The target is a DUF5615 family PIN-like protein from Pseudomonadota.

Target sequence: MKFFFDNNLPPALAKALHALSEPTGHSASHLRDMFPAAIPDAEWIDALASESGWSIVTHDKLNKGLEREALRRAGLIVFFLDRGWSNHSFWDKAHNLVRWCPRIIDQSGGMRGGAAFKVPYNFSGKGQFEQVIL

Starting nanobody binder, numbered sequentially along the chain: QVQLVESGGGVVQAGGSLRLSCAASGSVSRIFSSAWYRQAPGNVRRLVAAIYMRSGSTNYEDSVRGRFTISRDNAENTVSLQMNSLKPEDTAIYYCNVLARSRGPRRLFKSWGQGTQVTVSS

Co-folded model of the target and the binder:
């Protein structure tokens, strides 16, 4: 699985998750490392949709009309970090995302595409998150 | 494989113009973005201009806005950078970059040119 992090998350976090994921055949990439600066969301969504196996991890800012339509049409798997993530330090976010990472990998591996999920900040139980409609 | 061939660099006096060209060849099914970056001695490589192929929209570094124009010829698989009103601070190695999809295994990849020197004398 290939995970894509948008500009709402630090590039260093994507690099850390890439290093943790690579031994098991998964990867993480950041928007800044893949695309020129200021690329419109519809453009990078279209590029990712052209290759299978991409899952997007983002804050809940990709649900504007044009961006939402691009995601729906692209048939990508999207993990939205809910509002609970907003008021935490880099290290606290990194801790919780590393905890969530195996569950996110497992969810994306069982799917063919075209799904969206909200990921709560706190991991509890077996790591449950809500599927949402784009 | 995709190769990028850059041309048009050289030495020019301040206030002058240059046009850089970058031709893409090889097994490419689609290009998603084309860009020019530059690197001055002792500095990191920085974006100068980009063109996004879906919308045709462009982005420019603030210091070149209004002076430089990026354009693309899809028929020739060529991206160009017209550089007008050149200043000594524009002196750098300029690199072409594309984000593309291969024809075989549908994989996204980035390709870089080898760079072309632009020197603007005062």
């Amino acid at each position: 699985m290939k995970f894509f992090f948008d500009n709402n998350l630090p590039p260093a976090l994507a690099k850390a998750l890439h290093a943790l994921s690579e031994p098991t055949g998964h990867s993480a990439s950041h928007l800044r490392d893949m695309f020129p600066a200021a690329i419109p969301d519809a453009e990078w969504i279209d590029a990712l949709a052209s290759e299978s196996g991409w899952s997007i991890v983002t804050h809940d800012k990709l649900n504007k009309g044009l961006e939402r339509e691009a995601l729906r049409r692209a048939g990508l798997i999207v993990f939205f970090l809910d509002r609970g993530w907003s008021n935490h330090s880099f290290w606290d976010k990194a801790h919780n995302l590393v905890r969530w990472c195996p569950r996110i990998i497992d969810q994306s591996g069982g799917m063919r595409g075209g799904a969206a999920f909200k990921v709560p900040y706190n991991f509890s139980g077996k790591g449950q998150f809500e599927q949402v409609i784009l | 494989q995709v190769q990028l061939v850059e041309s048009g660099g050289g030495v020019v006096q301040a206030g002058g113009s240059l046009r850089l060209s970058c031709a893409a060849s090889g097994s490419v099914s689609r290009i998603f973005s084309s860009a020019w970056y530059r690197q001055a001695p002792g500095n990191v490589r920085r974006l100068v201009a980009a063109i996004y192929m879906r919308s045709g929209s462009t982005n420019y570094e603030d210091s070149v806005r209004g002076r430089f124009t990026i354009s693309r010829d899809n028929a020739e698989n060529t991206v160009s950078l017209q550089m007008n009103s050149l200043k000594p601070e524009d002196t750098a190695i300029y690199y072409c970059n594309v984000l593309a999809r291969s024809r075989g295994p549908r994989r996204l990849f980035k390709s870089w040119g080898q760079g072309t020197q632009v020197t603007v004398s005062s």

Every structure and binding outcome here is a computed prediction, and nothing has been measured.

Problem: Would R30Y, M53T, G56S and K110E tighten or loosen the starting binder's predicted grip on the target?

Solution: Loosen it greatly, so the start remains the reference, our best design so far. In the reference, Arg30 in the binder's CDR1 loop forms a salt bridge with target Asp46. Lys110 in CDR3 hydrogen-bonds to the backbone of target Asp33 and rests against Met34. Tyrosine cannot form that bridge, and glutamate cannot donate that bond. These are plausible causes, but the new design cannot be placed reliably.

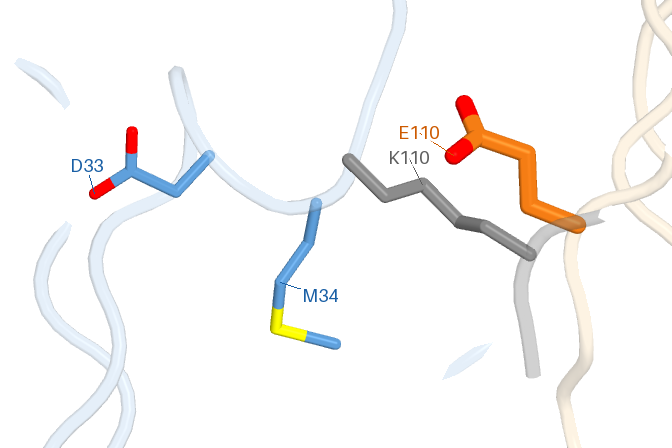
K110E beside target Asp33 and Met34, with the old side chain gray, the new one orange and target residues blue. Here and below, any dashes link polar atoms that lie close in one sampled model; the description keeps to bonds found in a majority of the models.

Problem: Is the target predicted to be bound less tightly after F32H, R101T, R106G and R107S?

Solution: No, more tightly, and this design becomes the reference. Like the phenylalanine before it, His32 in CDR1 lies against target Ala47, but it also hydrogen-bonds to target Ser50. Thr101 in CDR3 bonds to that serine too, where arginine reached its backbone. Binder positions 106 and 107 remain peripheral. Compact polar partners may suit Ser50, though no substitution is isolated.

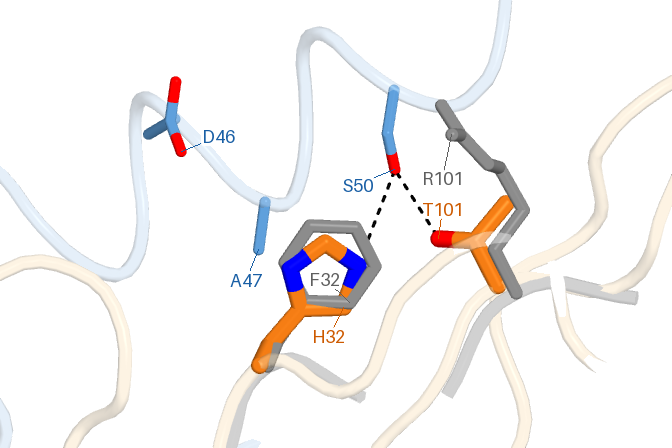
F32H and R101T with target Asp46, Ala47 and Ser50.

Problem: What's the predicted binding outcome of R30F, S55G and G106F?

Solution: A reduction, so the reference stands. Binder Phe30 gives up the salt bridge to target Asp46, although binder Arg54 picks one up. Gly55 in CDR2 keeps its backbone bond to target Glu43 but lacks serine's bonding hydroxyl. Binder His32 also releases target Ser50, while Phe106 only grazes the surface. The lost polar contacts probably account for the decline.

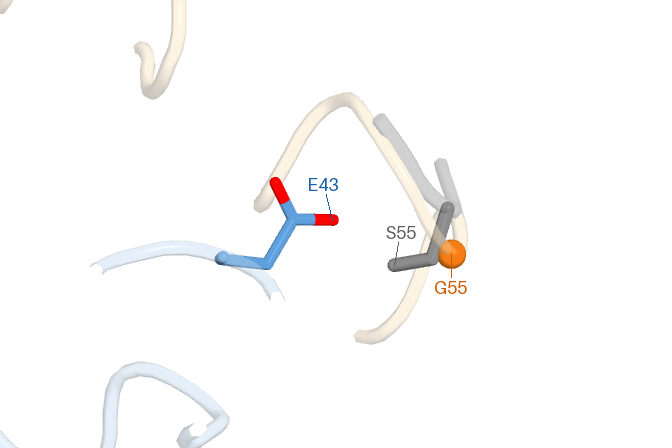
S55G next to target Glu43.

Problem: Give me a call on the prediction for A50M, R54D and L108K: keep, cut, or indifferent?

Solution: Cut; predicted binding worsens sharply, with no dependable pose. In the reference, Arg54 in CDR2 lies along target Glu43 and Asp46, which could repel an aspartate. Leu108 in CDR3 sits against target Ala47, Leu48 and Glu51, a partly nonpolar site where lysine may be costly to bury. Methionine at binder position 50 could also crowd target Pro36.

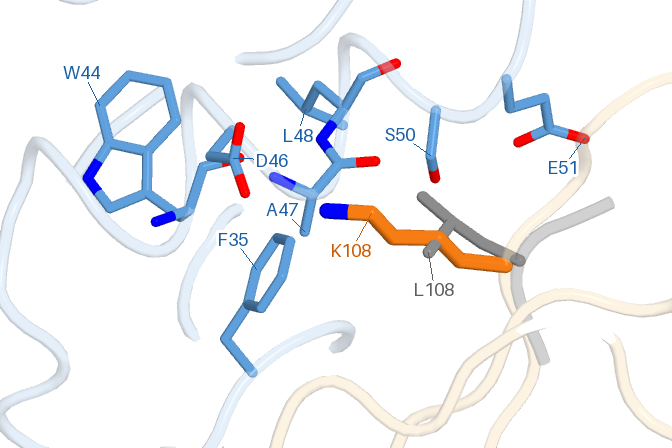
L108K laid onto the reference's pose, near target Ala47, Leu48 and Glu51.

Problem: Can you tell me whether S33I, Y52R, R54Q and S107L improve or worsen predicted binding?

Solution: They worsen it greatly, and we keep the reference. There, Tyr52 in CDR2 spreads across target Pro36, Ile39, Pro40 and Glu43. Arginine trades that broad ring for a flexible, charged chain, while binder Gln54 removes a positive charge beside the target's acids. Either could matter, but the pose is too uncertain to tell.

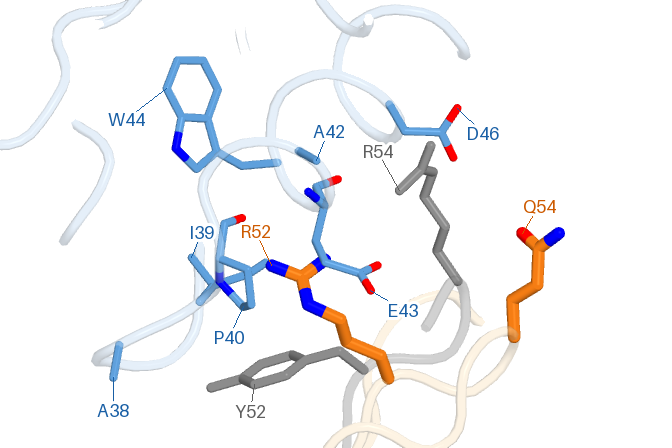
Y52R and R54Q laid onto the reference's pose, near target Ile39, Pro40, Glu43 and Asp46.

Problem: Would H32F, S107R and K110R tighten or loosen the modelled grip?

Solution: Loosen it, leaving the reference unchanged. Binder Phe32 touches target Asp46, Ala47 and Ser50 but cannot make histidine's hydrogen bond, and binder Thr101 loses the serine as well. Binder Arg110 preserves the bond to target Asp33's backbone, and Arg107 stays marginal. The loss of bonding to Ser50 is the likeliest explanation.

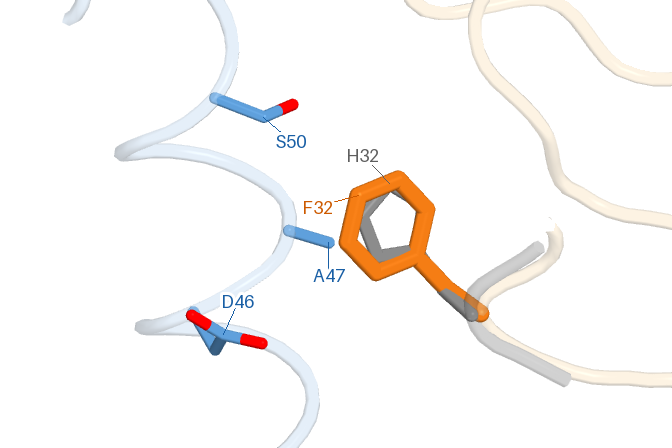
H32F facing target Asp46, Ala47 and Ser50.

Problem: Is the target expected to be bound less tightly after S33V, L99V and S102I?

Solution: No, more tightly, and we adopt this design as the reference. Ser33 in CDR1 only brushed target Pro36, whereas valine nestles against both Phe35 and Pro36. Val99 in CDR3 retains leucine's contact with Phe35, and binder Ile102 makes no lasting contact. Binder Leu108 regains a backbone bond to target Glu51, while contacts with target Ala37 disappear. Better nonpolar packing may explain the gain, though the substitutions share the credit.

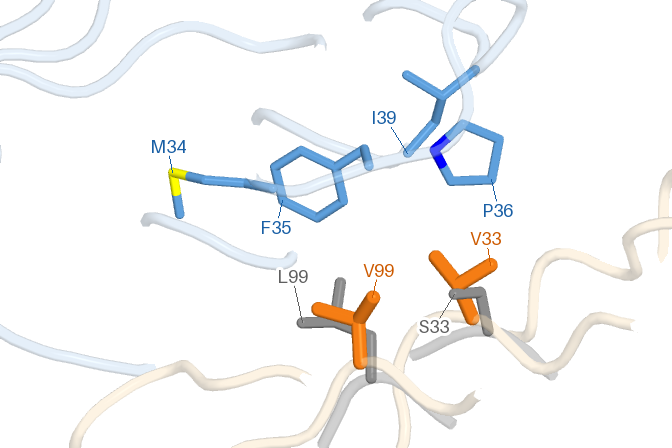
S33V and L99V around target Met34, Phe35, Pro36 and Ile39.

Problem: What's the computed binding outcome of H32F, M53L, N59I and V99W?

Solution: A large reduction, with no trustworthy pose, so the reference holds. Binder Phe32 again removes a hydrogen-bonding partner for target Ser50. Tryptophan may be too bulky where binder Val99 meets target Phe35. The replaced CDR2 residues, Met53 and Asn59, had only glancing contacts.

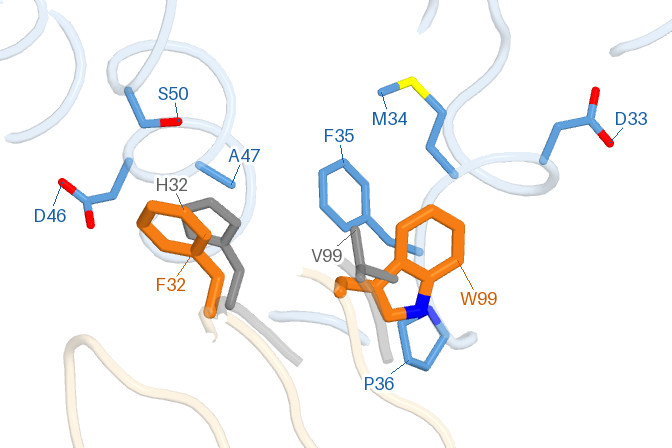
V99W and H32F with target Phe35, Pro36, Ala47 and Ser50.

Problem: Give me a call on the prediction for M53S, P105T and K110N: keep, cut, or indifferent?

Solution: Indifferent; predicted binding is flat, and the reference stays. Binder Asn110 bonds to the backbone of target Met34 instead of Asp33, suggesting that a neutral donor can stand in for lysine. Binder positions 53 and 105 contribute little contact before or after. Binder Tyr52 slips off target Pro36 without evident cost.

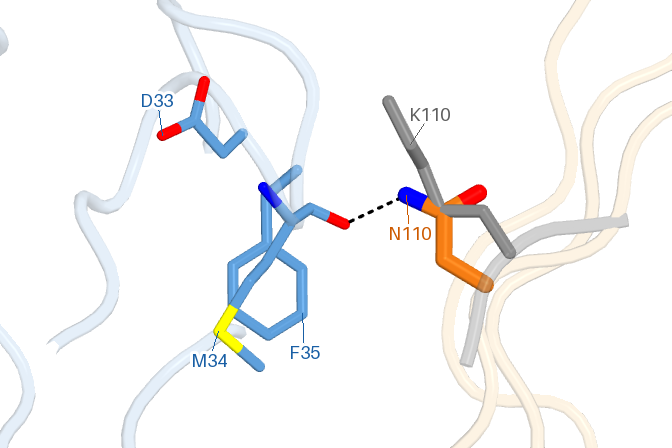
K110N alongside target Asp33, Met34 and Phe35.

Problem: Can you tell me whether M53R, R54N, S107I and L108N improve or worsen modelled binding?

Solution: They worsen it, and none carries forward. Binder Asn108 abandons leucine's contacts with target Ala47, Leu48 and Glu51, although binder Ile107 takes over at Glu51. Binder Asn54 hydrogen-bonds to target Asp46, but binder Arg30 loses its salt bridge there, and Arg53 remains peripheral. The new bonds apparently fail to repay the lost packing and charge pairing.

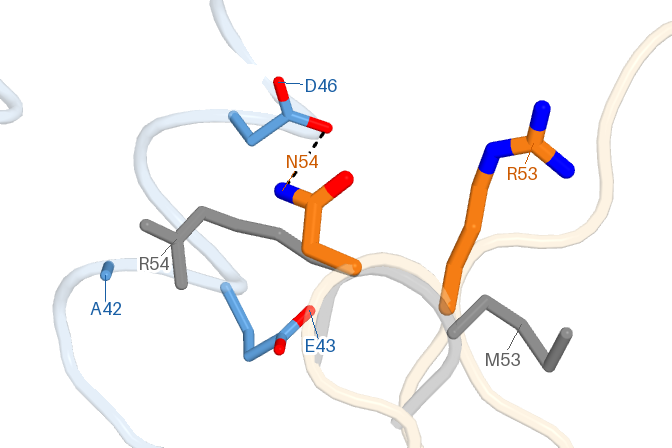
R54N and M53R near target Ala42, Glu43 and Asp46.

Problem: Would V99Q, T101E and G106K tighten or loosen the predicted grip?

Solution: Loosen it, so we stay with the reference. Binder Gln99 still meets target Phe35, Glu101 still bonds to target Ser50, and Lys106 only skims the target. The contacts therefore explain little. A polar amide against an aromatic ring, or another acid near this acidic surface, may be unfavorable.

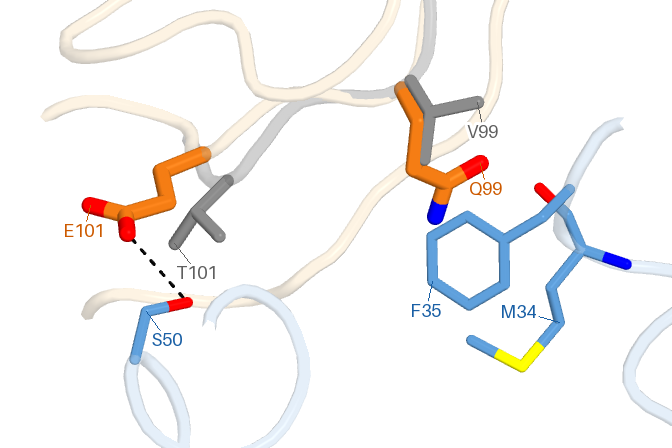
V99Q and T101E with target Met34, Phe35 and Ser50.

Problem: Is the target predicted to be bound less tightly after S34M, G104T and K110N?

Solution: No, about equally tightly, and the reference is retained. Binder positions 34 and 104 stay out of steady contact, and Asn110 again finds the backbone of target Met34. Binder Val33 loses target Phe35 and Tyr52 loses Pro36, so neither contact seems indispensable.

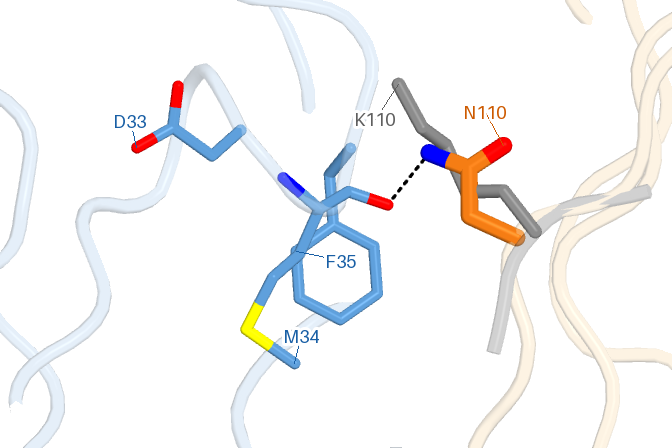
K110N with target Asp33, Met34 and Phe35.

Problem: What's the expected binding outcome of Y52K, R54I, S107T and K110E?

Solution: A steep reduction, and the design is set aside. No reliable pose emerges, so we reason from the reference. The binder gives up the ring covering target Ile39 and Pro40, the arginine beside Glu43 and Asp46, and the donor to Asp33's backbone. Any of these losses could contribute.

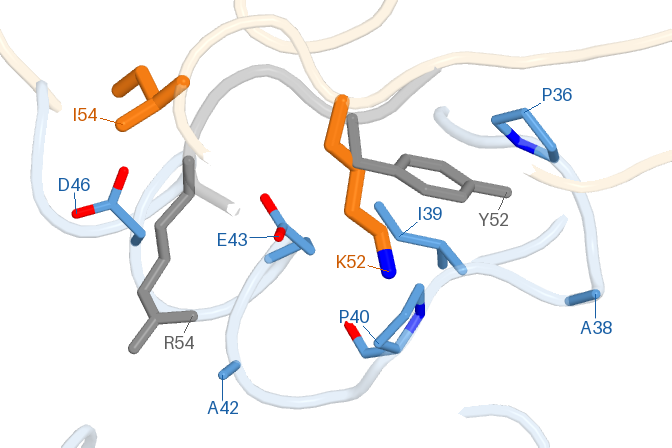
Y52K and R54I laid onto the reference's pose, near target Pro36, Ile39, Pro40, Glu43 and Asp46.

Problem: Give me a call on the prediction for S57T, G106Q, S107M and L108F: keep, cut, or indifferent?

Solution: Indifferent; predicted binding hardly moves, and the reference stays. Binder Phe108 extends leucine's footprint to target Met34, Phe35 and Trp54. Binder Gln106 bonds to target Lys2 and Ser52, Met107 meets target Lys2 and Trp54, and Thr57 bonds to target Glu43. However, binder Arg30 shifts its salt bridge from target Asp46 to Glu51, and His32 releases Ser50. Gains and losses may cancel.

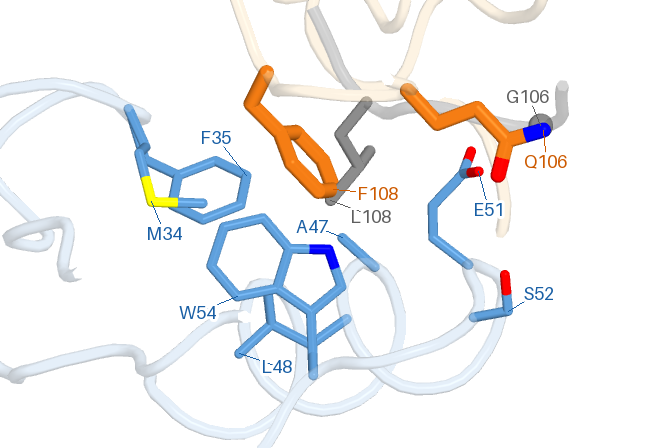
L108F and G106Q among target Met34, Phe35, Ala47, Leu48, Glu51, Ser52 and Trp54.

Problem: Can you tell me whether R30F, N59F, G106N and L108I improve or worsen predicted binding?

Solution: They worsen it, and the reference stands. Binder Ile108 preserves the nonpolar packing and reaches target Met34, but loses the backbone bond to Glu51. Binder Phe59 gains contact with target Ala38, while Asn106 adds little. Binder Phe30 forfeits the salt bridge, and His32 lets go of target Ser50. Added packing seems unable to replace these polar contacts.

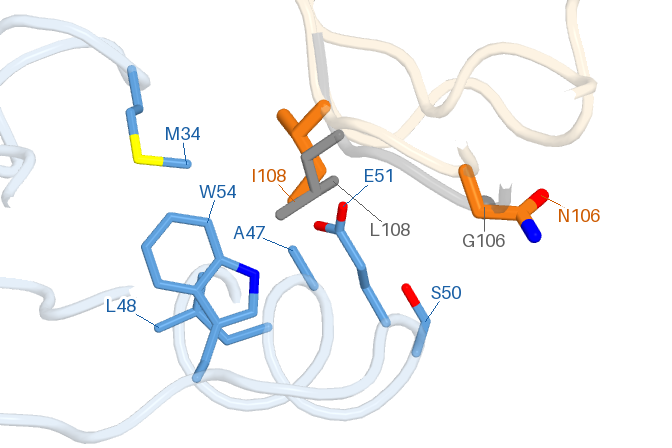
L108I and G106N near target Met34, Ala47, Leu48, Ser50, Glu51 and Trp54.

The best design overall carries F32H, R101T, R106G and R107S, followed by S33V, L99V and S102I. It is predicted to bind far better than the start, with a confidently modelled interface.

Final sequence: QVQLVESGGGVVQAGGSLRLSCAASGSVSRIHVSAWYRQAPGNVRRLVAAIYMRSGSTNYEDSVRGRFTISRDNAENTVSLQMNSLKPEDTAIYYCNVVATIRGPGSLFKSWGQGTQVTVSS

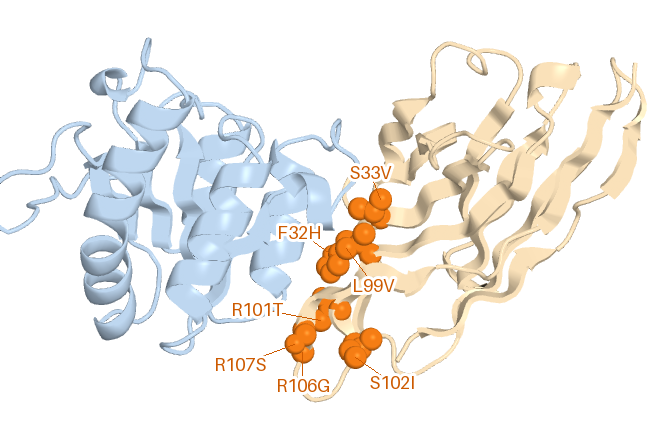
The final complex, with the target pale blue, the binder pale orange and side chains that differ from the start as orange spheres.

What does this target want from a binder? Since the substitutions come in groups, preferences at single positions are inferences. Along the target's helix, the predictions favor binder Arg30 paired with Asp46, Arg54 and Ser55 at Glu43, and the polar His32 and Thr101 at Ser50. On the neighboring target loop, they favor compact nonpolar side chains, binder Val33 and Val99, against Phe35, with binder Ala50 beside Pro36 and the ring of Tyr52 across Ile39 and Pro40. Binder position 108 suits a hydrophobic residue, leucine or perhaps phenylalanine, against target Ala47 and Leu48. Binder position 110 suits a donor to the target's backbone, either lysine or asparagine.

The predictions argue against acids at binder positions 54, 101 and 110, aromatic replacements for Arg30, and phenylalanine at 32. They also disfavor lysine or arginine at 52, tryptophan or glutamine at 99, and polar side chains at 108.